# Minibinder variants against a DUF4398 domain protein

The target was a DUF4398 domain-containing protein from Candidatus Schekmanbacteria.

Target sequence: MERLKMKNTKLPDYKEKQRLVFMSQVSGETLAEYGDNCFAKGRYDDAVDFYEKASNKTGLKKIADLAVEEGDLFLYKKVFRFLGEEQISPETANRIGARAFDLGKYSFAKKAFEIAGNEDMINKISINTEGENFVKA

Starting binder sequence: MILKEPKDLEDFIEMLEEKKPVKIILYLKDREPPQVGYSQTDDEDDMKSYAIERSLAKKLVKLLRKAGFEVEEE

This is the structural model for those sequences.
């Protein structure tokens, strides 16, 4: 039973992740477990790397959905590369942009709306950020 | 994913500006590839990492410092 304790709740540090993702021949099952542990901690960037190496499309889609919900364009683009699609749809880009805008993540919002071709929202962000830009300086 | 060209560095820095990390660290001493980590809290278990091409590591540090980030190197 000693081996069960060694792996149950541990999160990988960067050395363990480097070894597991880039150097080892660990099973996809084990990699997916590391991905799940990272996900539970909110370390989604790391979870993507584990799920990708595990070929765990379910895990990757879960993170893609979360990235849309949080307006996180960078995380979405990271996982999108592994989902087999050629480009981010305008509909999805608008959803990311709108969520990012509501959360005040204006750099993500602007870039997401650029992908979507949503010129009205790009202009709205530019006016809003210029009006607030260096106001406190 | 590996940060392997200048555009990747631009996108990464923009992401960090949105995430507002409390710690950024570049791990150069270990085996390839080098890693850059960031954390948004003081919890050591919150550290996320990205692989980076060794040829870009010093450029990333320079750009991050120019953008106002404090960067540790190990």
């Amino acid at each position: 039973m000693e081996r069960l304790k060694m792996k149950n709740t541990k999160l990988p540090d960067y050395k363990e992740k480097q070894r597991l993702v880039f150097m080892s021949q660990v099973s996809g099952e084990t990699l997916a477990e590391y991905g799940d542990n990272c996900f539970a901690k909110g370390r989604y960037d790391d979870a993507v790397d584990f799920y990708e190496k595990a070929s765990n499309k379910t895990g990757l889609k879960k993170i893609a959905d979360l990235a849309v919900e949080e307006g996180d364009l960078f995380l979405y683009k990271k996982v999108f590369r592994f989902l087999g699609e050629e480009q981010i749809s305008p509909e999805t880009a608008n959803r990311i942009g709108a969520r990012a805008f509501d959360l005040g993540k204006y750099s993500f919002a602007k870039k997401a709306f650029e992908i979507a071709g949503n010129e009205d929202m790009i202009n709205k962000i530019s006016i809003n950020t210029e009006g607030e830009n260096f106001v406190k300086a | 994913m590996i940060l392997k060209e200048p555009k990747d560095l631009e996108d990464f820095i923009e992401m960090l500006e949105e995430k507002k990390p409390v710690k950024i660290i570049l791990y150069l001493k270990d085996r390839e590839p080098p890693q850059v980590g960031y954390s948004q809290t003081d919890d050591e278990d919150d550290m996320k990492s990205y692989a980076i091409e060794r040829s870009l590591a010093k450029k990333l540090v320079k750009l991050l410092r120019k953008a106002g980030f404090e960067v540790e190197e190990e």

All structures and binding outcomes below are predictions from a modeled interface, not measurements.

## 1. K19R+L26K+M47A

Predicted affinity fell sharply with K19R+L26K+M47A. In a binder loop, R19 kept the salt bridge to target D72 and added one to target D45. However, A47 lost the backbone hydrogen bond to target R43, K26 on strand 1 only grazed target Y14, and binder R31 and P33 lost their backbone bonds to target Q18.

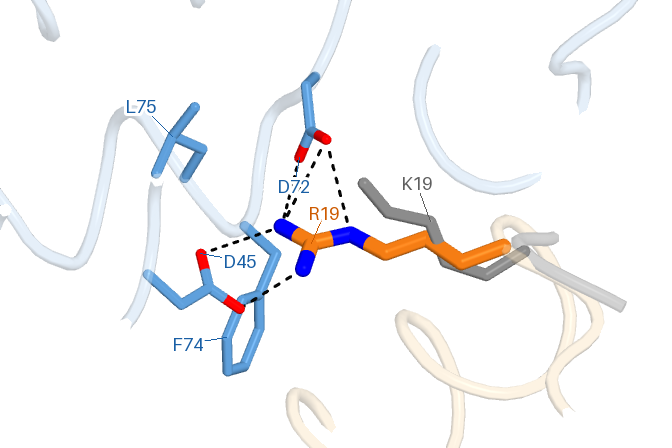
K19R near target D45 and D72, with the old side chain in gray, the new one in orange and target residues in blue. Throughout, dashed lines are the polar contacts of just the one model drawn; only those that persist from model to model count as bonds in the text.

## 2. K19R+M47A

Computed binding went down with K19R+M47A, though less than in variant 1, suggesting that L26K had added to that loss. R19 again bridged both target aspartates, and A47 kept its backbone bond to target R43. Binder M1 and Y38 lost their packing against target F74 and D45, respectively.

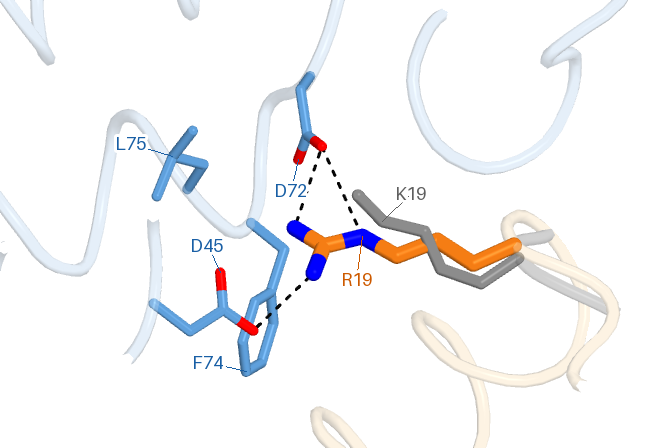
K19R with target D45, D72, F74 and L75.

## 3. E18Y+Y38N+E74W

E18Y+Y38N+E74W was expected to reduce affinity greatly, and no reliable binding pose emerged. In the parent sequence, E18 on helix 1 lay against target K105, S107 and F108 and hydrogen-bonded to the S107 backbone. Y38 on strand 2 bonded to target D45, while binder E74 was peripheral.

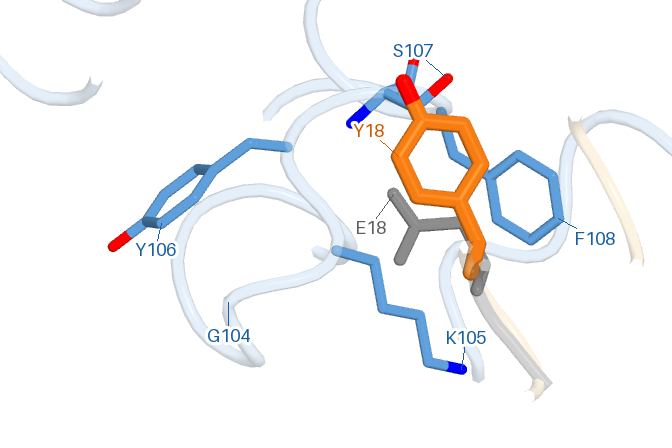
E18Y near target K105, S107 and F108, with the variant laid onto the earlier design's pose.

## 4. E18Y+Q35H+D45Q

Predicted affinity also dropped steeply for E18Y+Q35H+D45Q. Besides E18, the mutations replaced binder Q35, which rested on target Y14, and binder D45, which contacted target L11 and R43. The shared E18Y was a plausible cause, but the pose was too uncertain to show this.

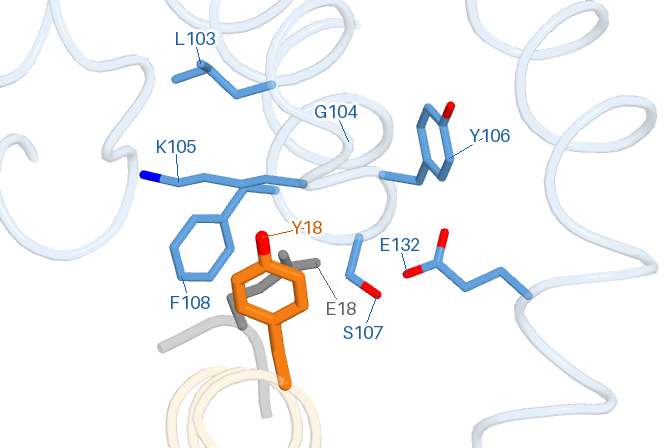
E18Y with target K105, Y106, S107 and F108.

## 5. L28D+K48Q

Computed binding went up with L28D+K48Q, which became the parent sequence. Like the lysine before it, Q48 on strand 3 packed against target R43, D45 and D46, but it added hydrogen bonds to the backbone of target Y44, D45 and D46. An amide can both donate and accept such bonds, which may explain the gain. Binder position 28 had no stable contact before or after, although L28D was not tested separately.

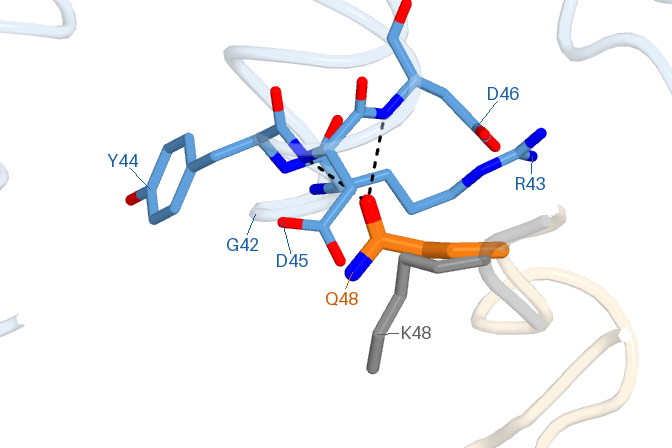
K48Q with target R43, Y44, D45 and D46.

## 6. R31D+Q48F

R31D+Q48F lowered predicted affinity markedly and left the pose unresolved. Phenylalanine lacks the amide that Q48 offered the target backbone. Binder loop residue R31 had packed against target K15 and Q18, and removing its like-charge pairing with K15 did not rescue the variant.

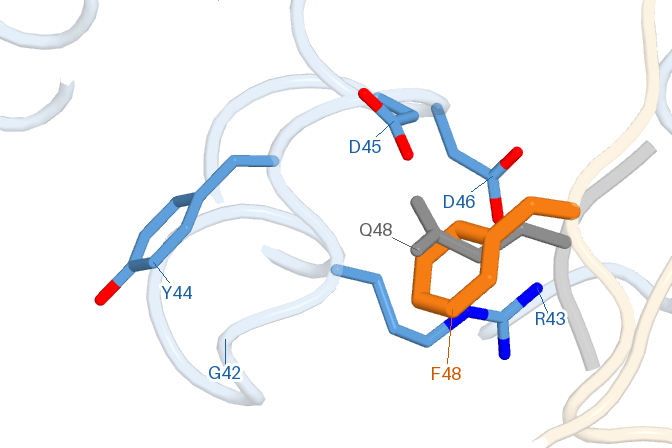
Q48F with target R43, Y44, D45 and D46.

## 7. D8Y+M15W+Y38R

A large fall in computed binding followed D8Y+M15W+Y38R, with no dependable pose. M15 on helix 1 had packed against target F74 and F108, where tryptophan may have been too bulky. Binder Y38 had bonded to target D45, whereas D8 had only brushed target R81.

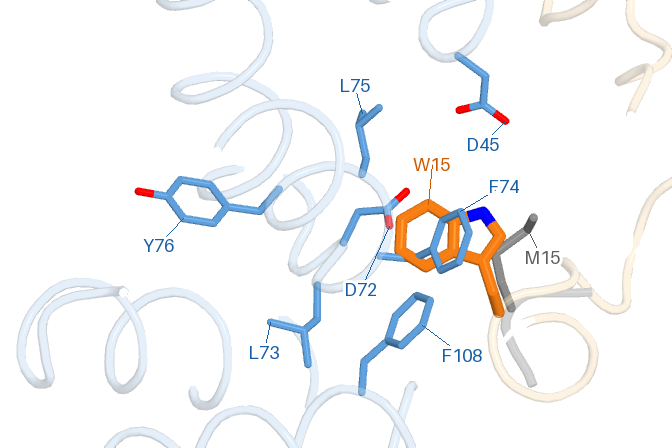
M15W near target F74 and F108, with the variant laid onto the earlier design's pose.

## 8. M15F+E18Q+K19L

M15F+E18Q+K19L was expected to reduce affinity substantially. Binder F15 still packed against target F74 and F108, but binder Q18 retained only F108, losing target K105 and S107. Binder L19 could not form the salt bridge to target D72. The loss of these polar contacts probably contributed.

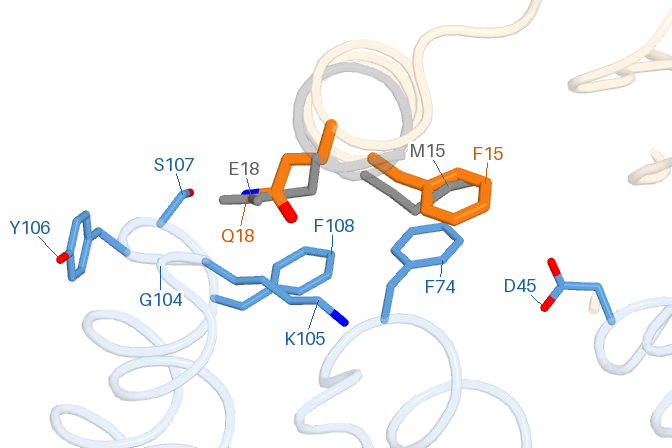
E18Q and M15F with target F74, K105, S107 and F108.

## 9. E18D+R31W

Predicted affinity fell far below that of the parent sequence with E18D+R31W. Binder D18 formed a salt bridge with target K105 but lost glutamate's packing and backbone bond, suggesting that reach mattered as well as charge. Binder W31 added target Y14 to the K15 and Q18 packing of R31.

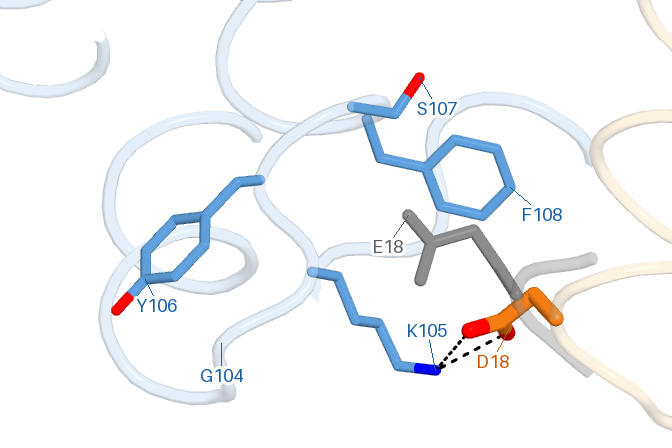
E18D with target K105, S107 and F108.

## 10. E18W+Q48Y

With E18W+Q48Y, computed binding went down sharply and the binder could not be placed reliably. Both mutations put large rings where flexible polar side chains had lain against the target and bonded to its backbone, around S107 and Y44–D46 respectively.

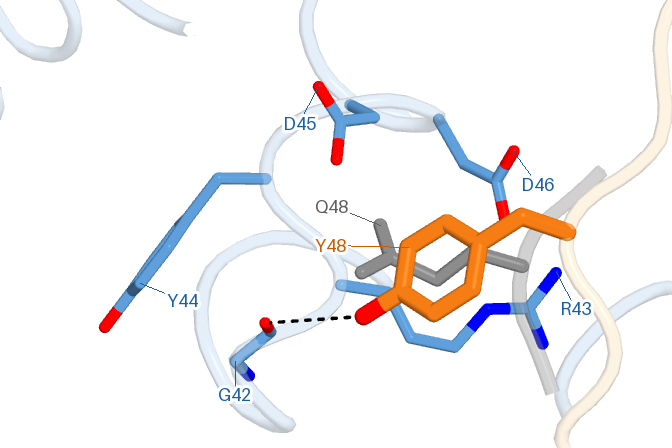
Q48Y with target R43, Y44, D45 and D46.

## 11. Y27V+D46V

Y27V+D46V reduced predicted affinity. V27 on strand 1 still packed against target Y14, but the binder's loop residue V46 gave up aspartate's salt bridge to target K41. That lost charge pair was the likelier explanation.

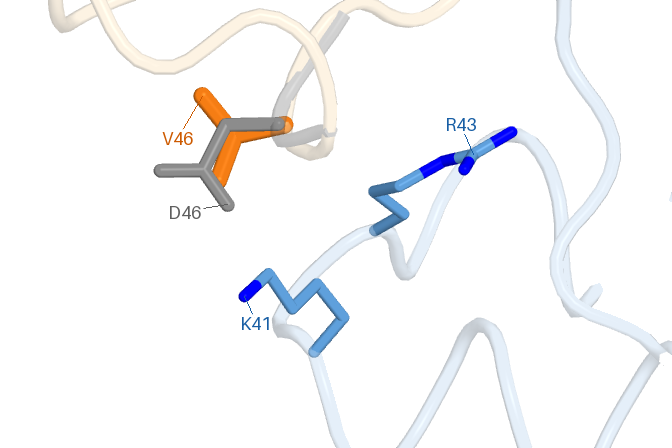
D46V with target K41 and R43.

## 12. K19R+D43N+Q48N

Computed binding was essentially unchanged by K19R+D43N+Q48N, so the parent sequence stayed. R19 gained a salt bridge to target D45, while binder N43 lost one to target K41. The shorter amide of N48 still bonded to the backbone of target D45 and D46, but not Y44. These changes may have offset one another.

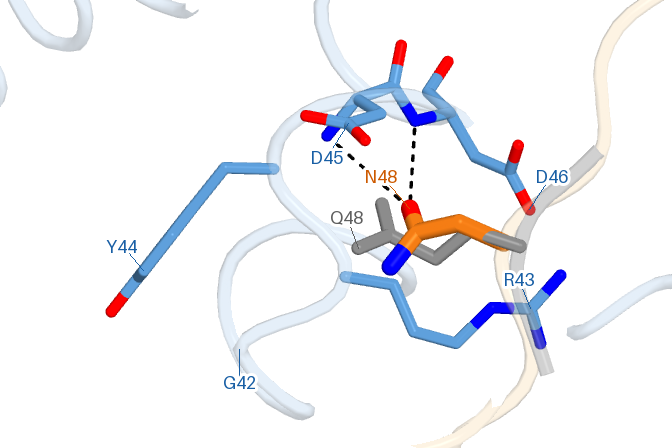
Q48N with target R43, Y44, D45 and D46.

## 13. E18A+D45A

Predicted affinity fell with E18A+D45A. Of glutamate's partners, binder A18 touched only target F108. Binder A45 kept the backbone bond to target R43 but no longer packed against target L11. Both truncations removed contacts, so either could have been responsible.

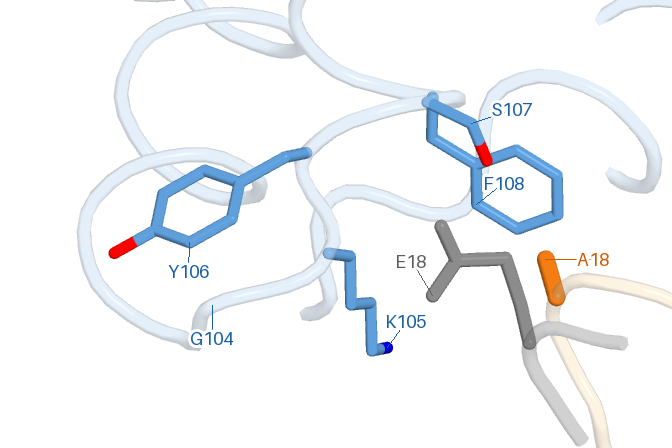
E18A with target K105, S107 and F108.

## 14. P33R+D45L+A51R

P33R+D45L+A51R left predicted affinity about level and was not carried forward. Binder R33 lost the backbone bond to target Q18, but R51 on strand 3 bonded to that residue while still packing against target F22, perhaps compensating. Binder L45 traded target L11 for D13 and kept its backbone bond to target R43.

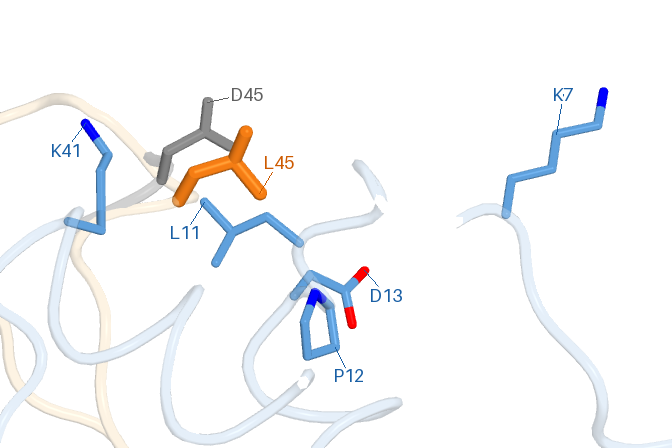
D45L with target L11, P12 and D13.

## 15. E14S+Q35L

E14S+Q35L was expected to reduce affinity. S14 on helix 1 kept the hydrogen bond to target S107 but lost the salt bridge to target K111, and binder E18 also lost contact with S107. Added packing of L35 against target Y14 apparently did not make up for this.

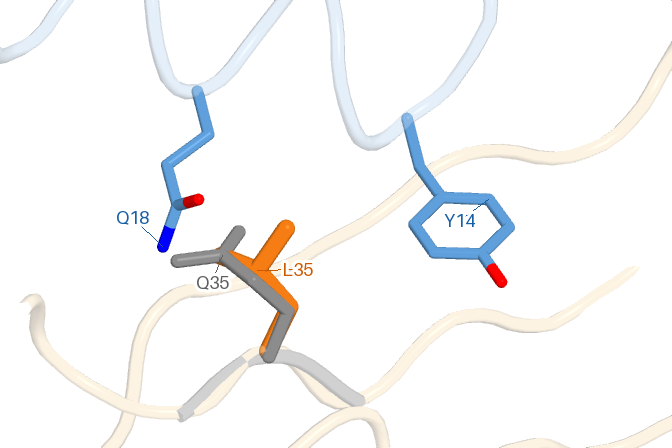
Q35L with target Y14 and Q18.

## 16. K19R+G37V+F69Y

Predicted affinity rose with K19R+G37V+F69Y, the new parent sequence. R19 bridged target D45 as well as D72, and V37 on strand 2 packed against target Y14, where glycine had made no stable contact. Binder position 69 remained without a lasting partner. Earlier variants containing K19R had not improved, so the new nonpolar packing may have mattered, but no mutation was isolated.

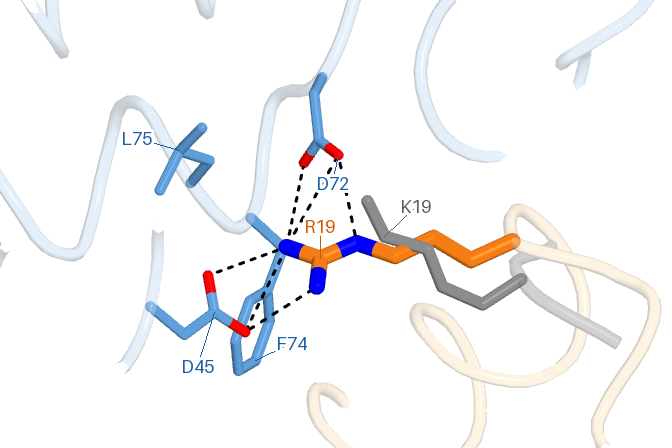
K19R with target D45, D72, F74 and L75.

## 17. E32P+S49R

Computed binding went down steeply with E32P+S49R. S49 on strand 3 had hydrogen-bonded to target K17 and D46, whereas R49 merely packed against target K17 and Q18. A long, positive side chain probably suited the site beside K17 poorly. Binder P32 also lost the backbone bond to target Q18.

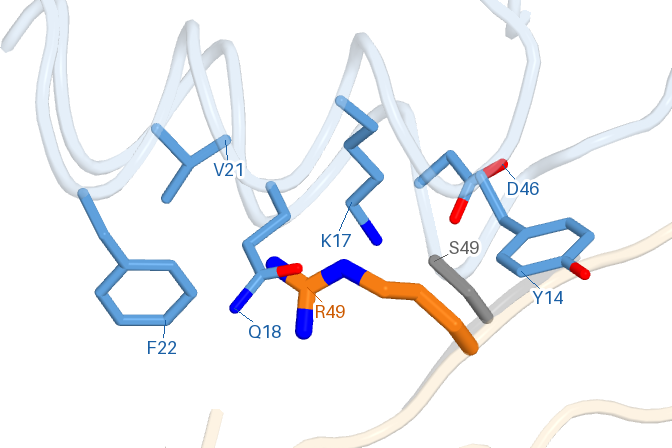
S49R with target K17, Q18 and D46.

## 18. P33V+Q48Y

P33V+Q48Y caused a large drop in predicted affinity. Binder V33 preserved the backbone bond to target Q18, but Y48 only grazed target R43 and D45 and made none of glutamine's hydrogen bonds. Binder E14 also lost its salt bridge to target K111. As in variants 6 and 10, a ring at position 48 appeared to fit poorly.

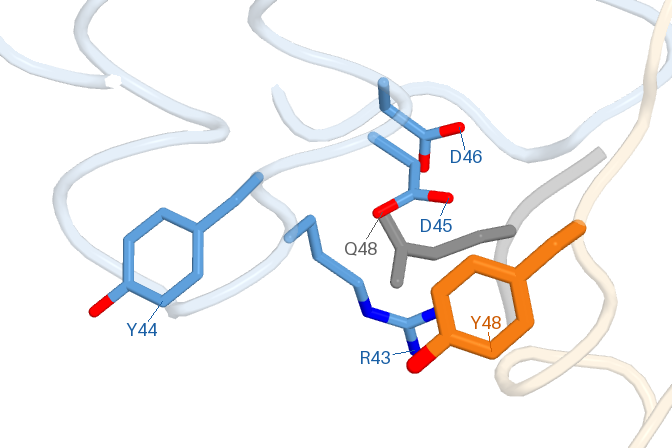
Q48Y with target R43, Y44, D45 and D46.

## 19. E18W+R31H+E32P

Predicted affinity fell with E18W+R31H+E32P. Binder W18 packed against target K105 and F108 but lost the bonds to the target's Y106–F108 backbone. H31 lacked arginine's contacts with target Y14, K15 and Q18, and P32 replaced a backbone bond to target Q18 with packing. Each mutation thus removed hydrogen bonding, a likely source of the loss.

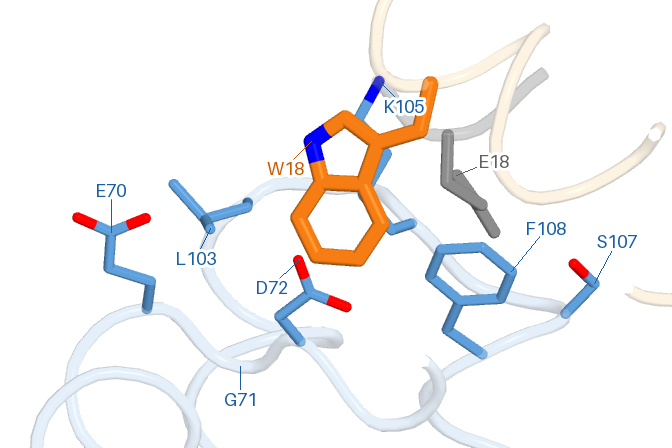
E18W with target K105, S107 and F108.

## Final design and target preferences

Variant 16 was the best overall, carrying K19R+L28D+G37V+K48Q+F69Y relative to the start. It was expected to enhance affinity, and its interface was modeled with confidence.

Final binder sequence: MILKEPKDLEDFIEMLEERKPVKIILYDKDREPPQVVYSQTDDEDDMQSYAIERSLAKKLVKLLRKAGYEVEEE

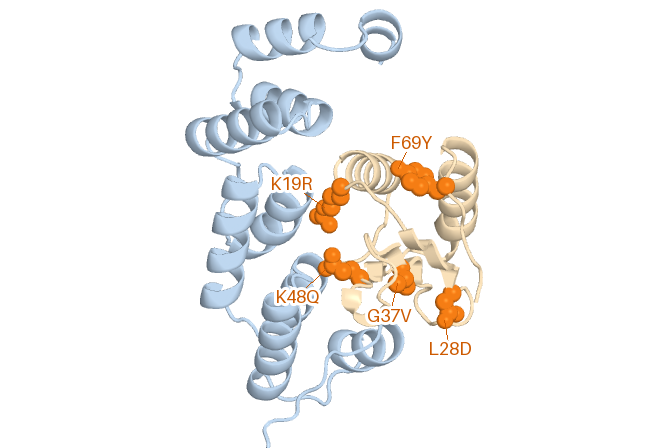
The final complex, with the target in pale blue, the binder in pale orange and side chains that differ from the start as orange spheres.

Because mutations were always combined, preferences at single positions remained inferences. On helix 1, the predictions favored glutamate at 18 to reach the target's Y106–F108 backbone, glutamate at 14 to pair with target K111, and methionine at 15 against target F74 and F108. Just beyond, they favored a positive residue at 19 beside target D72, with arginine also reaching target D45.

On strand 3, they favored an amide side chain at 48, with glutamine bonding to the target's Y44–D46 backbone, and a small polar serine at 49 beside target K17 and D46. The best design also kept binder D43 and D46 paired with target K41. Around target Y14 and Q18, it combined packing from V37 and Q35 with hydrogen bonds from D28, R31 and the backbone of binder residues 32 and 33.

The predictions disfavored variants that replaced E18, put an aromatic residue at 15 or 48, or introduced lysine at 26, proline at 32 or arginine at 49. Above all, they favored preserving hydrogen bonds to the target backbone, which larger side chains did not make up for.